# A helical minibinder against a Gimesia panareensis protein

The target was a carboxypeptidase regulatory-like domain-containing protein from Gimesia panareensis, or possibly one domain of it. Its site was a set of strands bordered by loops, and the binder was an 82-residue helical miniprotein.

Target sequence: MITMKKYYLLLILTCFTLLISSCSDSGPTRVPVKGRIVMGDDKPIFPGAIAFEPVAGSSFRASSLLYKEGDFDLRTYPHGQGVVPGKYKVVLSLGMGSPPELAKYSNTETTTLEVVVPDTGIESLELKLDEIMKTSQSPARFSRRRR

Starting binder: SILRERLERLKGEFRKRRGVPEEERIKVAIAFGALELLLNSPASPGLEDLKRDLREYLRRNREFFRRRFPELLELAERILAR

Predicted complex (target, then binder):
């Protein structure tokens, strides 16, 4: 009983001090987004870089280098790791050029890769391009109640 | 743009090199991919963390780029200064 009241007061004080501390850095709240981008059965998409170009809910780009396993850890200026929650187009910049089947993902105007970043972040986002290509030929999700 | 034309020329020159070890191809390709992304970014709150990551990457591999591809290092510094 008494210990819970003490922790409640500590929590309030901690939240208050955190709010004061963040006044010196103007920037949006960011959530972690880490993952891999692959083609087919675990074939990593690398080397190069990846960017999340904002579509809705955010006005901030996020980016990462693409490492050996196709892995990325997105960062957003000026606060470093993380992504502002929202909807993004994904752009891939493969360093020696994209093979023909990946070429449309190299440009913001042609990419059909989209990700929605929730307020809780994404610890292990796996972008499977072969599955995404199949899904992009289907009608968009249309959540309507019928019957 | 002039910087995009230089980047494309350097990619073409590198593609002509033969016998390049895979580890070296990967180093150059990471740099090309990041530079391309930076050039395609409009002026606004941009990819400043990508710039920082690329600067650190080039710093870690400075002797490699200085010896094997100094033109890429020079171009990268111009793009990073934008």
């Amino acid at each position: 009983m008494i210990t819970m009241k003490k922790y409640y007061l500590l929590l309030i004080l901690t939240c208050f001090t955190l709010l004061i501390s963040s006044c010196s850095d103007s920037g949006p709240t960011r959530v972690p987004v880490k993952g891999r981008i692959v083609m087919g059965d675990d074939k990593p998409i690398f080397p190069g870089a990846i960017a999340f170009e904002p579509v809705a809910g955010s006005s901030f780009r996020a980016s990462s280098l693409l490492y050996k396993e196709g892995d990325f850890d997105l960062r957003t200026y000026p606060h470093g790791q993380g992504v502002v929650p929202g909807k993004y187009k994904v752009v891939l910049s493969l360093g020696m050029g994209s093979p023909p089947e990946l070429a449309k993902y190299s440009n913001t105007e042609t990419t059909t890769l989209e990700v929605v970043v929730p307020d809780t972040g994404i610890e292990s986002l796996e972008l499977k391009l072969d599955e995404i290509m199949k899904t992009s030929q289907s009608p968009a999700r249309f959540s309507r109640r019928r019957r | 743009s002039i910087l995009r034309e230089r980047l494309e020329r350097l990619k073409g020159e590198f593609r002509k090199r033969r016998g390049v070890p895979e580890e070296e191809r990967i180093k150059v390709a990471i740099a090309f991919g990041a530079l391309e992304l930076l050039l395609n970014s409009p002026a606004s709150p941009g990819l400043e963390d990508l710039k920082r990551d690329l600067r650190e990457y080039l710093r870690r591999n400075r002797e490699f780029f200085r010896r094997r591809f100094p033109e890429l290092l020079e171009l990268a510094e111009r793009i990073l200064a934008r």

The target's strands presented Ala49, Ala51, Ser63, Leu65, Tyr67 and Ser93, while its loops supplied Phe46, Pro47, Arg61, Arg75 to Tyr77, Gly95 and Met96. At the start, binder helix 1 met target Met96, helix 2 lay across the strands and neighbouring loops, and helix 3 reached the target's Arg75 loop.

All structures and effects on binding here were computed predictions, not measurements. Each mutant was made from, and compared with, the best design so far, called the parent.

## Along helix 2

A29G removed the methyl group of binder Ala29, which rested against target Pro47 and Met96. The predicted effect was much stronger binding, and the mutant became the parent. Gly29 only grazed target Pro47, Gly48, Gly95 and Met96. Elsewhere, binder Tyr57 gained contact with target Tyr67, and binder Arg15 stopped packing on target Met96. Losing the methyl may have let the helix settle more closely between the loops.

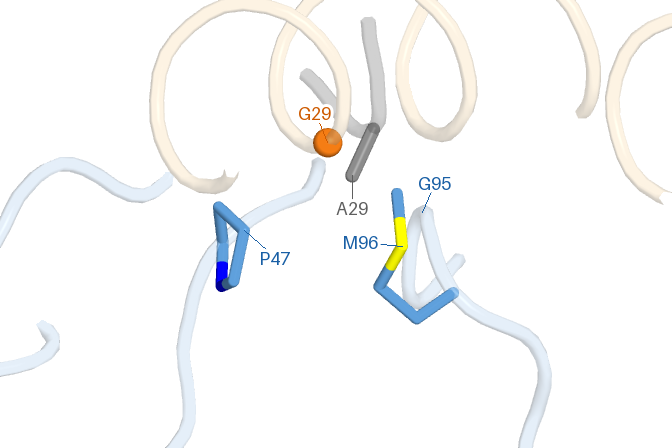
A29G beside target Pro47, Gly95 and Met96, with the old side chain in gray, the new residue in orange and the target's residues in blue. The close-ups each come from a single predicted structure, whose polar contacts are dashed; only those that persist from model to model count as bonds in the text.

L37E put a carboxylate in place of binder Leu37, which covered target Ala49, Ala51 and Ser93 and hydrogen-bonded to that serine through its backbone. With this replacement, the complex was expected to be far less stable. The mutant could not be placed reliably on the target, probably because burying a charge against these small, uncharged residues was costly.

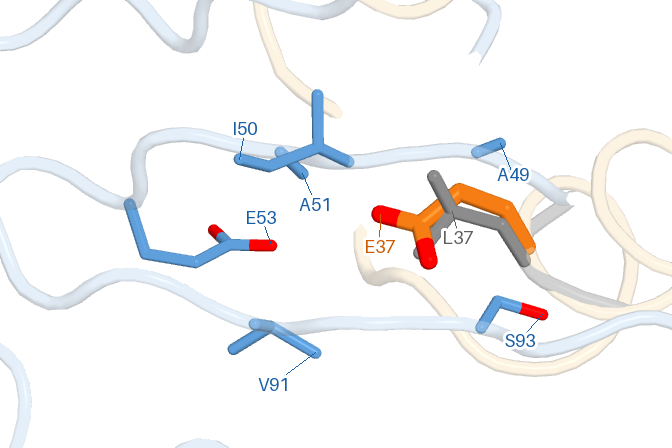
L37E laid onto the parent's pose, near target Ala49, Ala51, Glu53 and Ser93.

I26A shortened binder Ile26, which touched target Phe46 and Lys68. For this mutant, predicted binding was higher, and the replacement was carried forward. Ala26 still met target Phe46 but no longer the lysine, suggesting that a methyl group was enough here and that the branched side chain had fitted less comfortably.

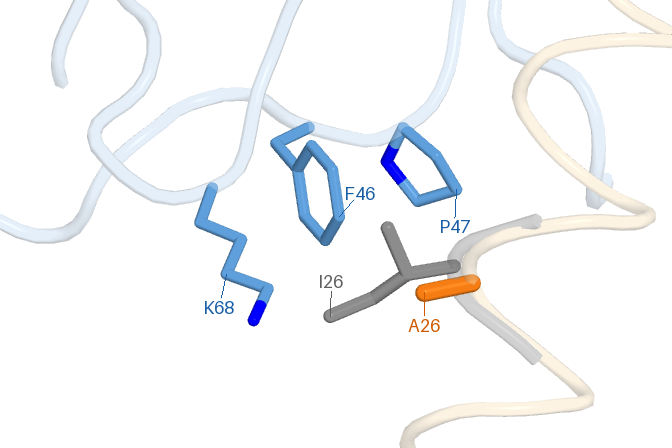
I26A with target Phe46, Pro47 and Lys68.

## The flanking helices

G46M added a long side chain at binder Gly46, in helix 3, which lightly brushed target Arg61 and Tyr77. It was modelled as an affinity-reducing change and was dropped. The methionine found no lasting partner on the target, so it may have cost the backbone freedom of glycine while offering nothing in return.

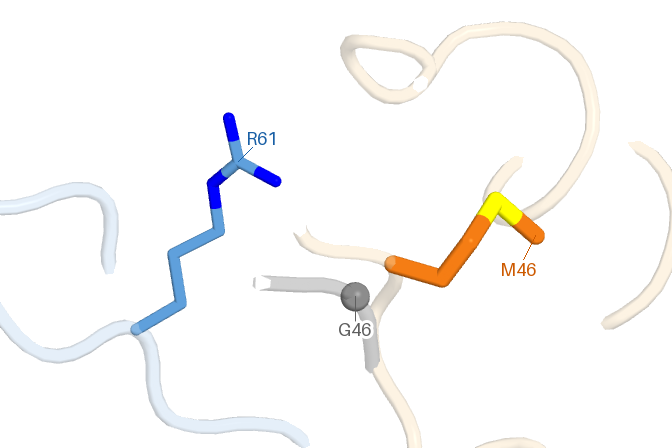
G46M with target Arg61.

F14L+E48R changed binder Phe14, which lay against target Met96, and binder Glu48, which lay against target Tyr77. The computed effect was strongly unfavorable for binding. Leu14 scarcely reached the methionine, Arg48 stayed on the tyrosine, and binder Asp49 lost its hydrogen bond to the backbone of target Gly80. Poorer packing or a charge reversal near the target's Arg75 loop could have contributed, but this mutant alone could not separate them.

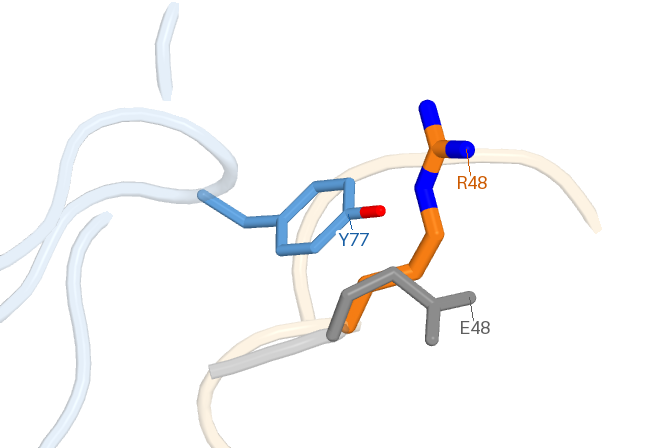
The E48R replacement with target Tyr77.

F14L was then made alone, again replacing the binder ring that met target Met96. The predicted effect was weaker binding, so the parent stayed. This time Leu14 packed against the methionine, as did binder Arg15 and Val28. Binder Glu36 gained a hydrogen bond to target Ser93, while binder Tyr57 left target Leu65. These mixed changes did not readily explain the decline. It was milder than in the double mutant, which implied that E48R had done additional harm there.

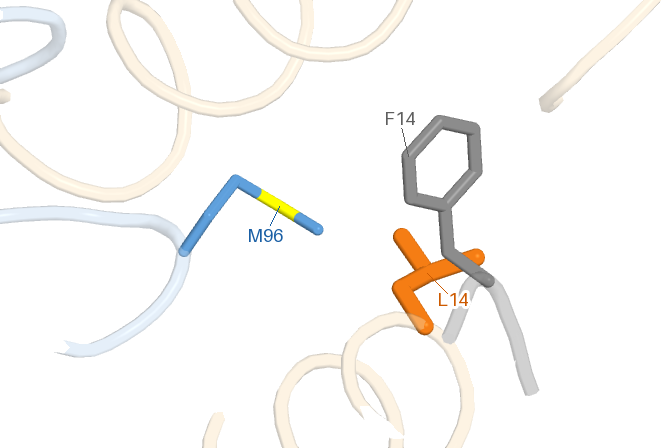
F14L with target Met96.

## The strands and the Arg75 loop

I30D+S41E placed acids at binder Ile30, which sat on target Pro47 and Leu65, and at binder Ser41, a loop residue just within reach of target Glu53 and Arg61. With both replacements, the complex was predicted to be much less stable. No dependable binding geometry emerged. Putting aspartate on a nonpolar patch was a plausible cause, although the glutamate's share was unknown.

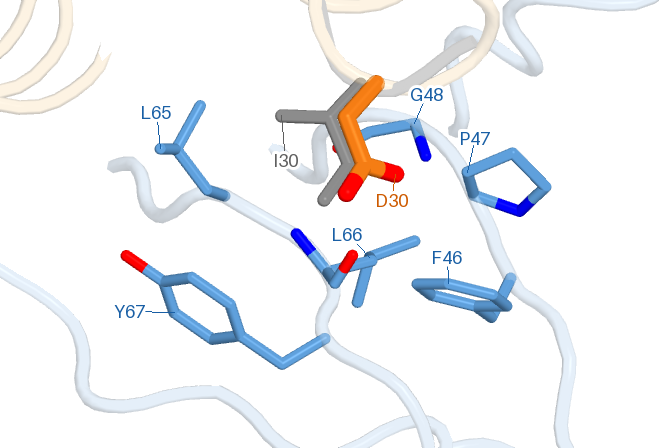
I30D laid onto the parent's pose, among target Phe46, Pro47, Leu65 and Tyr67.

D49S+D53Q removed two acids from helix 3. Binder Asp49 touched target Arg75 and hydrogen-bonded to the target backbone at Thr76, Tyr77 and Gly80. Binder Asp53 touched target Leu65 and formed a salt bridge with Arg75. For this pair, computed binding was higher, and the mutant became the parent.

Ser49 now hydrogen-bonded to the backbone of target Arg75 and lay against Thr76 and Tyr77, while Gln53 bonded to the backbone of target Ser63 and leaned on Arg75. Binder Leu47 lost contact with target Arg61, and binder Arg52 no longer sat close to the like charge of target Arg75. Neutral polar groups are cheaper to strip of water than carboxylates, which, with the eased repulsion, may have outweighed the lost salt bridge. Neither replacement could be credited alone.

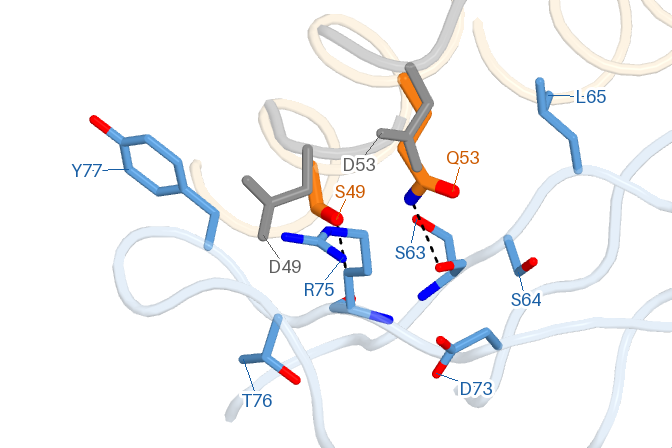
D49S+D53Q with target Ser63, Leu65, Arg75, Thr76 and Tyr77.

G46Y+Y57L added a ring at binder Gly46, then in faint contact with target Arg61, and removed one at binder Tyr57, which covered target Leu65 and Tyr67. The pair was predicted to reduce affinity sharply. Tyr46 did pack against the arginine, but Leu57 kept only a slight touch on target Leu65. Binder Ile30 traded target Tyr67 for Phe46, binder Gln53 gained packing and a hydrogen bond at target Leu65, and binder Ser49 left target Thr76. Uncovering the target's Tyr67 may have hurt, though the earlier methionine result also cast suspicion on replacing Gly46.

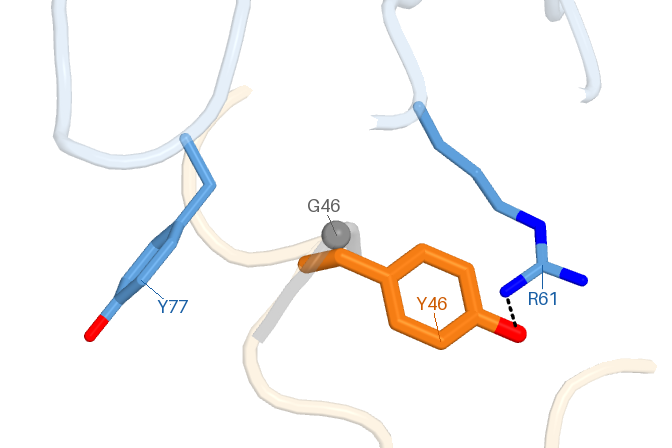
The G46Y replacement with target Arg61 and Tyr77.

L37A+L50Q altered two binder leucines: Leu37, on target Ala49 and Ser93, and Leu50, on target Ser63. Each also hydrogen-bonded to its target serine through the backbone. The modelled effect was very unfavorable for binding, and the binder's position became uncertain. Shrinking one leucine and making the other polar probably removed cover from the strands, and might also have loosened the binder's own packing.

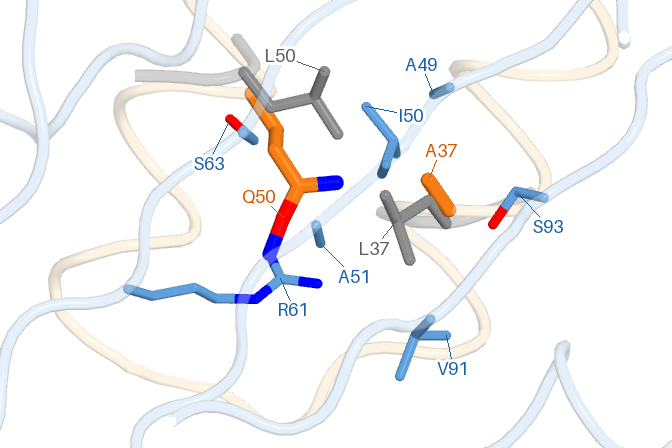
L37A+L50Q with target Ala49, Ala51, Ser63 and Ser93.

I30S put a small hydroxyl side chain at binder Ile30, which in this parent spanned target Pro47, Leu65 and Tyr67. The expected effect was far weaker binding. Ser30 merely skimmed target Phe46, Pro47 and Gly48. New contacts appeared elsewhere, including a backbone hydrogen bond between binder Gly46 and target Thr76, but binder Glu48 left target Tyr77, and binder Ser49 lost its hold on target Arg75 and Thr76. Since even an uncharged polar residue fared badly, this position seemed to need hydrophobic bulk, consistent with the earlier aspartate mutant.

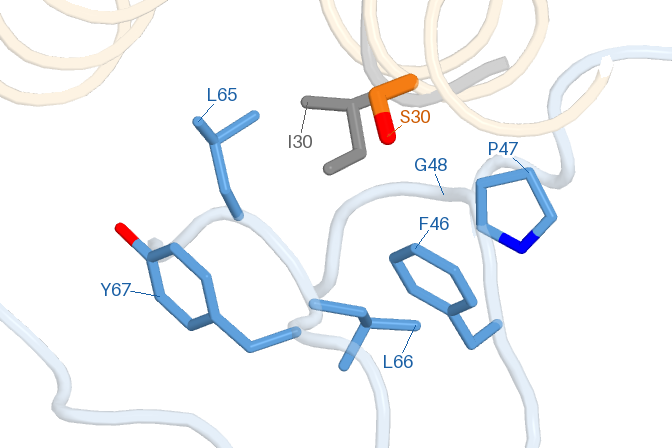
I30S with target Phe46, Pro47, Gly48, Leu65 and Tyr67.

F32V+L50R replaced binder Phe32, which lay over target Gly95 and Met96, and binder Leu50, the partner of target Ser63. Once the binder carried both, the modelled complex was far less stable. It gave no trustworthy pose from which to read contacts. Both mutants that made Leu50 polar had fared badly, but each included another replacement, and here the lost ring could have mattered as much as the new charge.

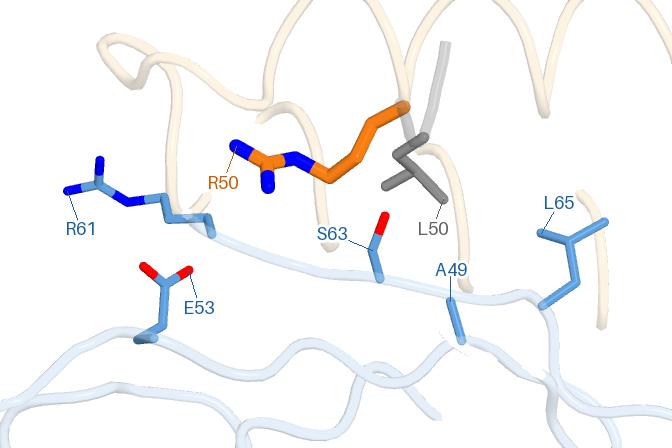
The L50R replacement with target Ala49, Arg61, Ser63 and Leu65.

L37F enlarged binder Leu37 where it met target Ala49 and Ser93. Predicted binding held about steady, and the parent kept its leucine. Phe37 touched target Ala51, Arg61 and Ser93 and preserved the backbone hydrogen bond, while binder Leu50 took up contact with target Ala49. Together with the glutamate and alanine mutants, this suggested that the patch needed a sizeable nonpolar group but tolerated different shapes.

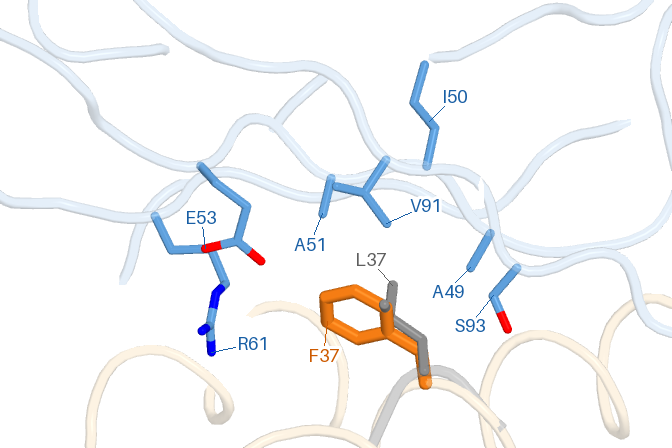
L37F with target Ala49, Ala51, Arg61 and Ser93.

A34I+E48L enlarged binder Ala34, which only just met target Ala49 and Leu65, and removed the charge of binder Glu48, on target Tyr77. This was computed to be a strongly affinity-reducing change. No reliable arrangement of the complex was found. A branched side chain at position 34 may have wedged helix 2 away from the strands, but losing Glu48 was also suspect, given the earlier arginine result.

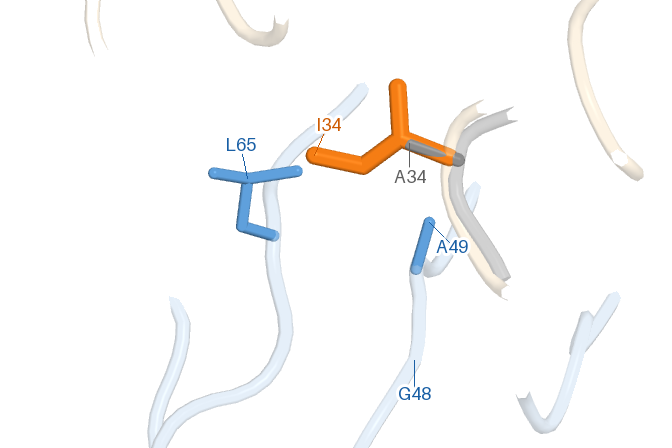
A34I laid onto the parent's pose, beside target Gly48, Ala49 and Leu65.

## The rim of the site

P45I replaced binder Pro45, near the start of helix 3 and in marginal contact with target Tyr77. The predicted effect was roughly neutral for binding, and the replacement was not kept. Ile45 packed against the tyrosine, binder Leu47 regained target Arg61, and binder Ser49 gained a hydrogen bond to target Ser63 and packing on Arg75. The contacts did not explain why these additions brought no benefit.

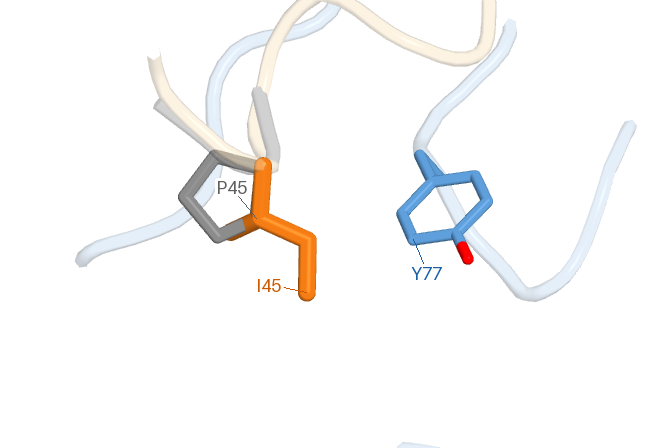
P45I with target Tyr77.

F14M exchanged the ring of binder Phe14, on target Met96, for a flexible thioether. Binding was predicted to be neither noticeably stronger nor weaker, so phenylalanine stayed. Met14 made only glancing contact with the target methionine. Because leucine alone had kept that packing and yet fared worse, contact with Met96 could not by itself account for the preferences at this position.

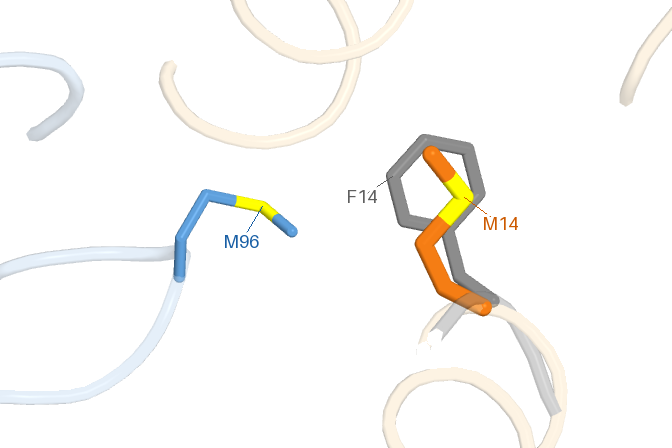
F14M with target Met96.

L47N introduced an amide at binder Leu47, which had no persistent target contact in this parent. With this replacement, the complex was predicted to be more stable, and it was carried forward. Asn47 hydrogen-bonded to target Arg61, so the gain probably came from giving that charged side chain a polar partner in place of an idle hydrophobic one.

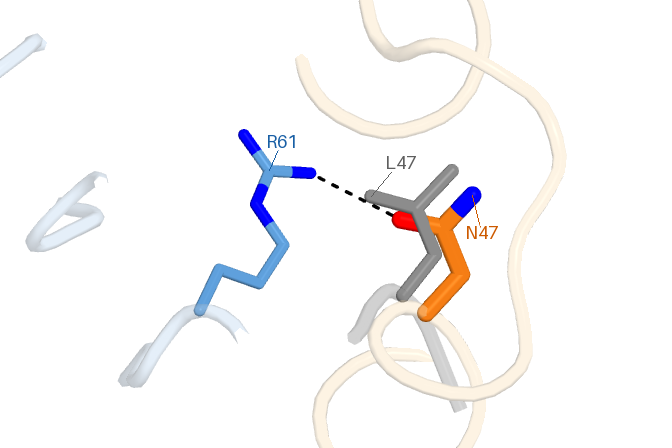
L47N with target Arg61.

## The interface as a whole

The best design carried I26A+A29G+L47N+D49S+D53Q. Its interface was modelled with confidence, and its predicted binding was far better than that of the starting binder.

Final binder: SILRERLERLKGEFRKRRGVPEEERAKVGIAFGALELLLNSPASPGNESLKRQLREYLRRNREFFRRRFPELLELAERILAR

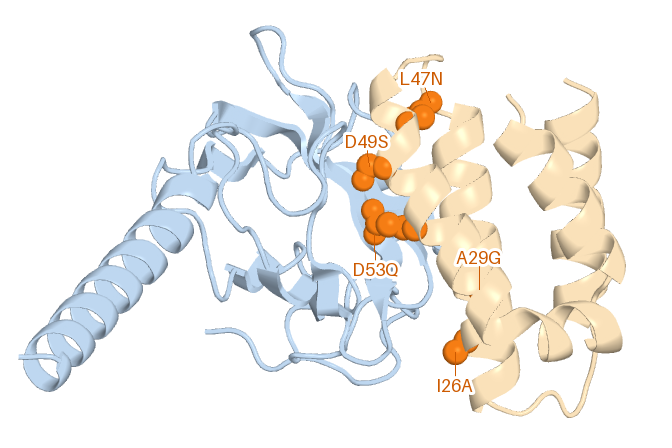
The whole final complex, with the target in pale blue, the binder in pale orange and the side chains that differ from the start as orange spheres.

The predictions favored a hydrophobic centre, with binder Ile30 on target Pro47, Leu65 and Tyr67, and leucine or phenylalanine at binder position 37 over target Ala51 and Ser93. Binder Phe32 on the target's Met96 loop, Leu50 on target Ser63 and Tyr57 on target Leu65 and Tyr67 also looked worth keeping, although they were changed only in double mutants. Toward the target's Phe46 and Pro47, small binder residues were preferred: alanine at 26 and especially glycine at 29. Binder position 14 accepted phenylalanine or methionine better than leucine.

Along helix 3, the predictions favored neutral hydrogen-bonding side chains, with Asn47 facing target Arg61 and the Ser49 and Gln53 pair engaging the target backbone at Arg75 and Ser63. They argued against a small polar residue at binder position 30, an acid at 37 and a bulky residue at 46, and, less certainly, against enlarging Ala34 or replacing Glu48.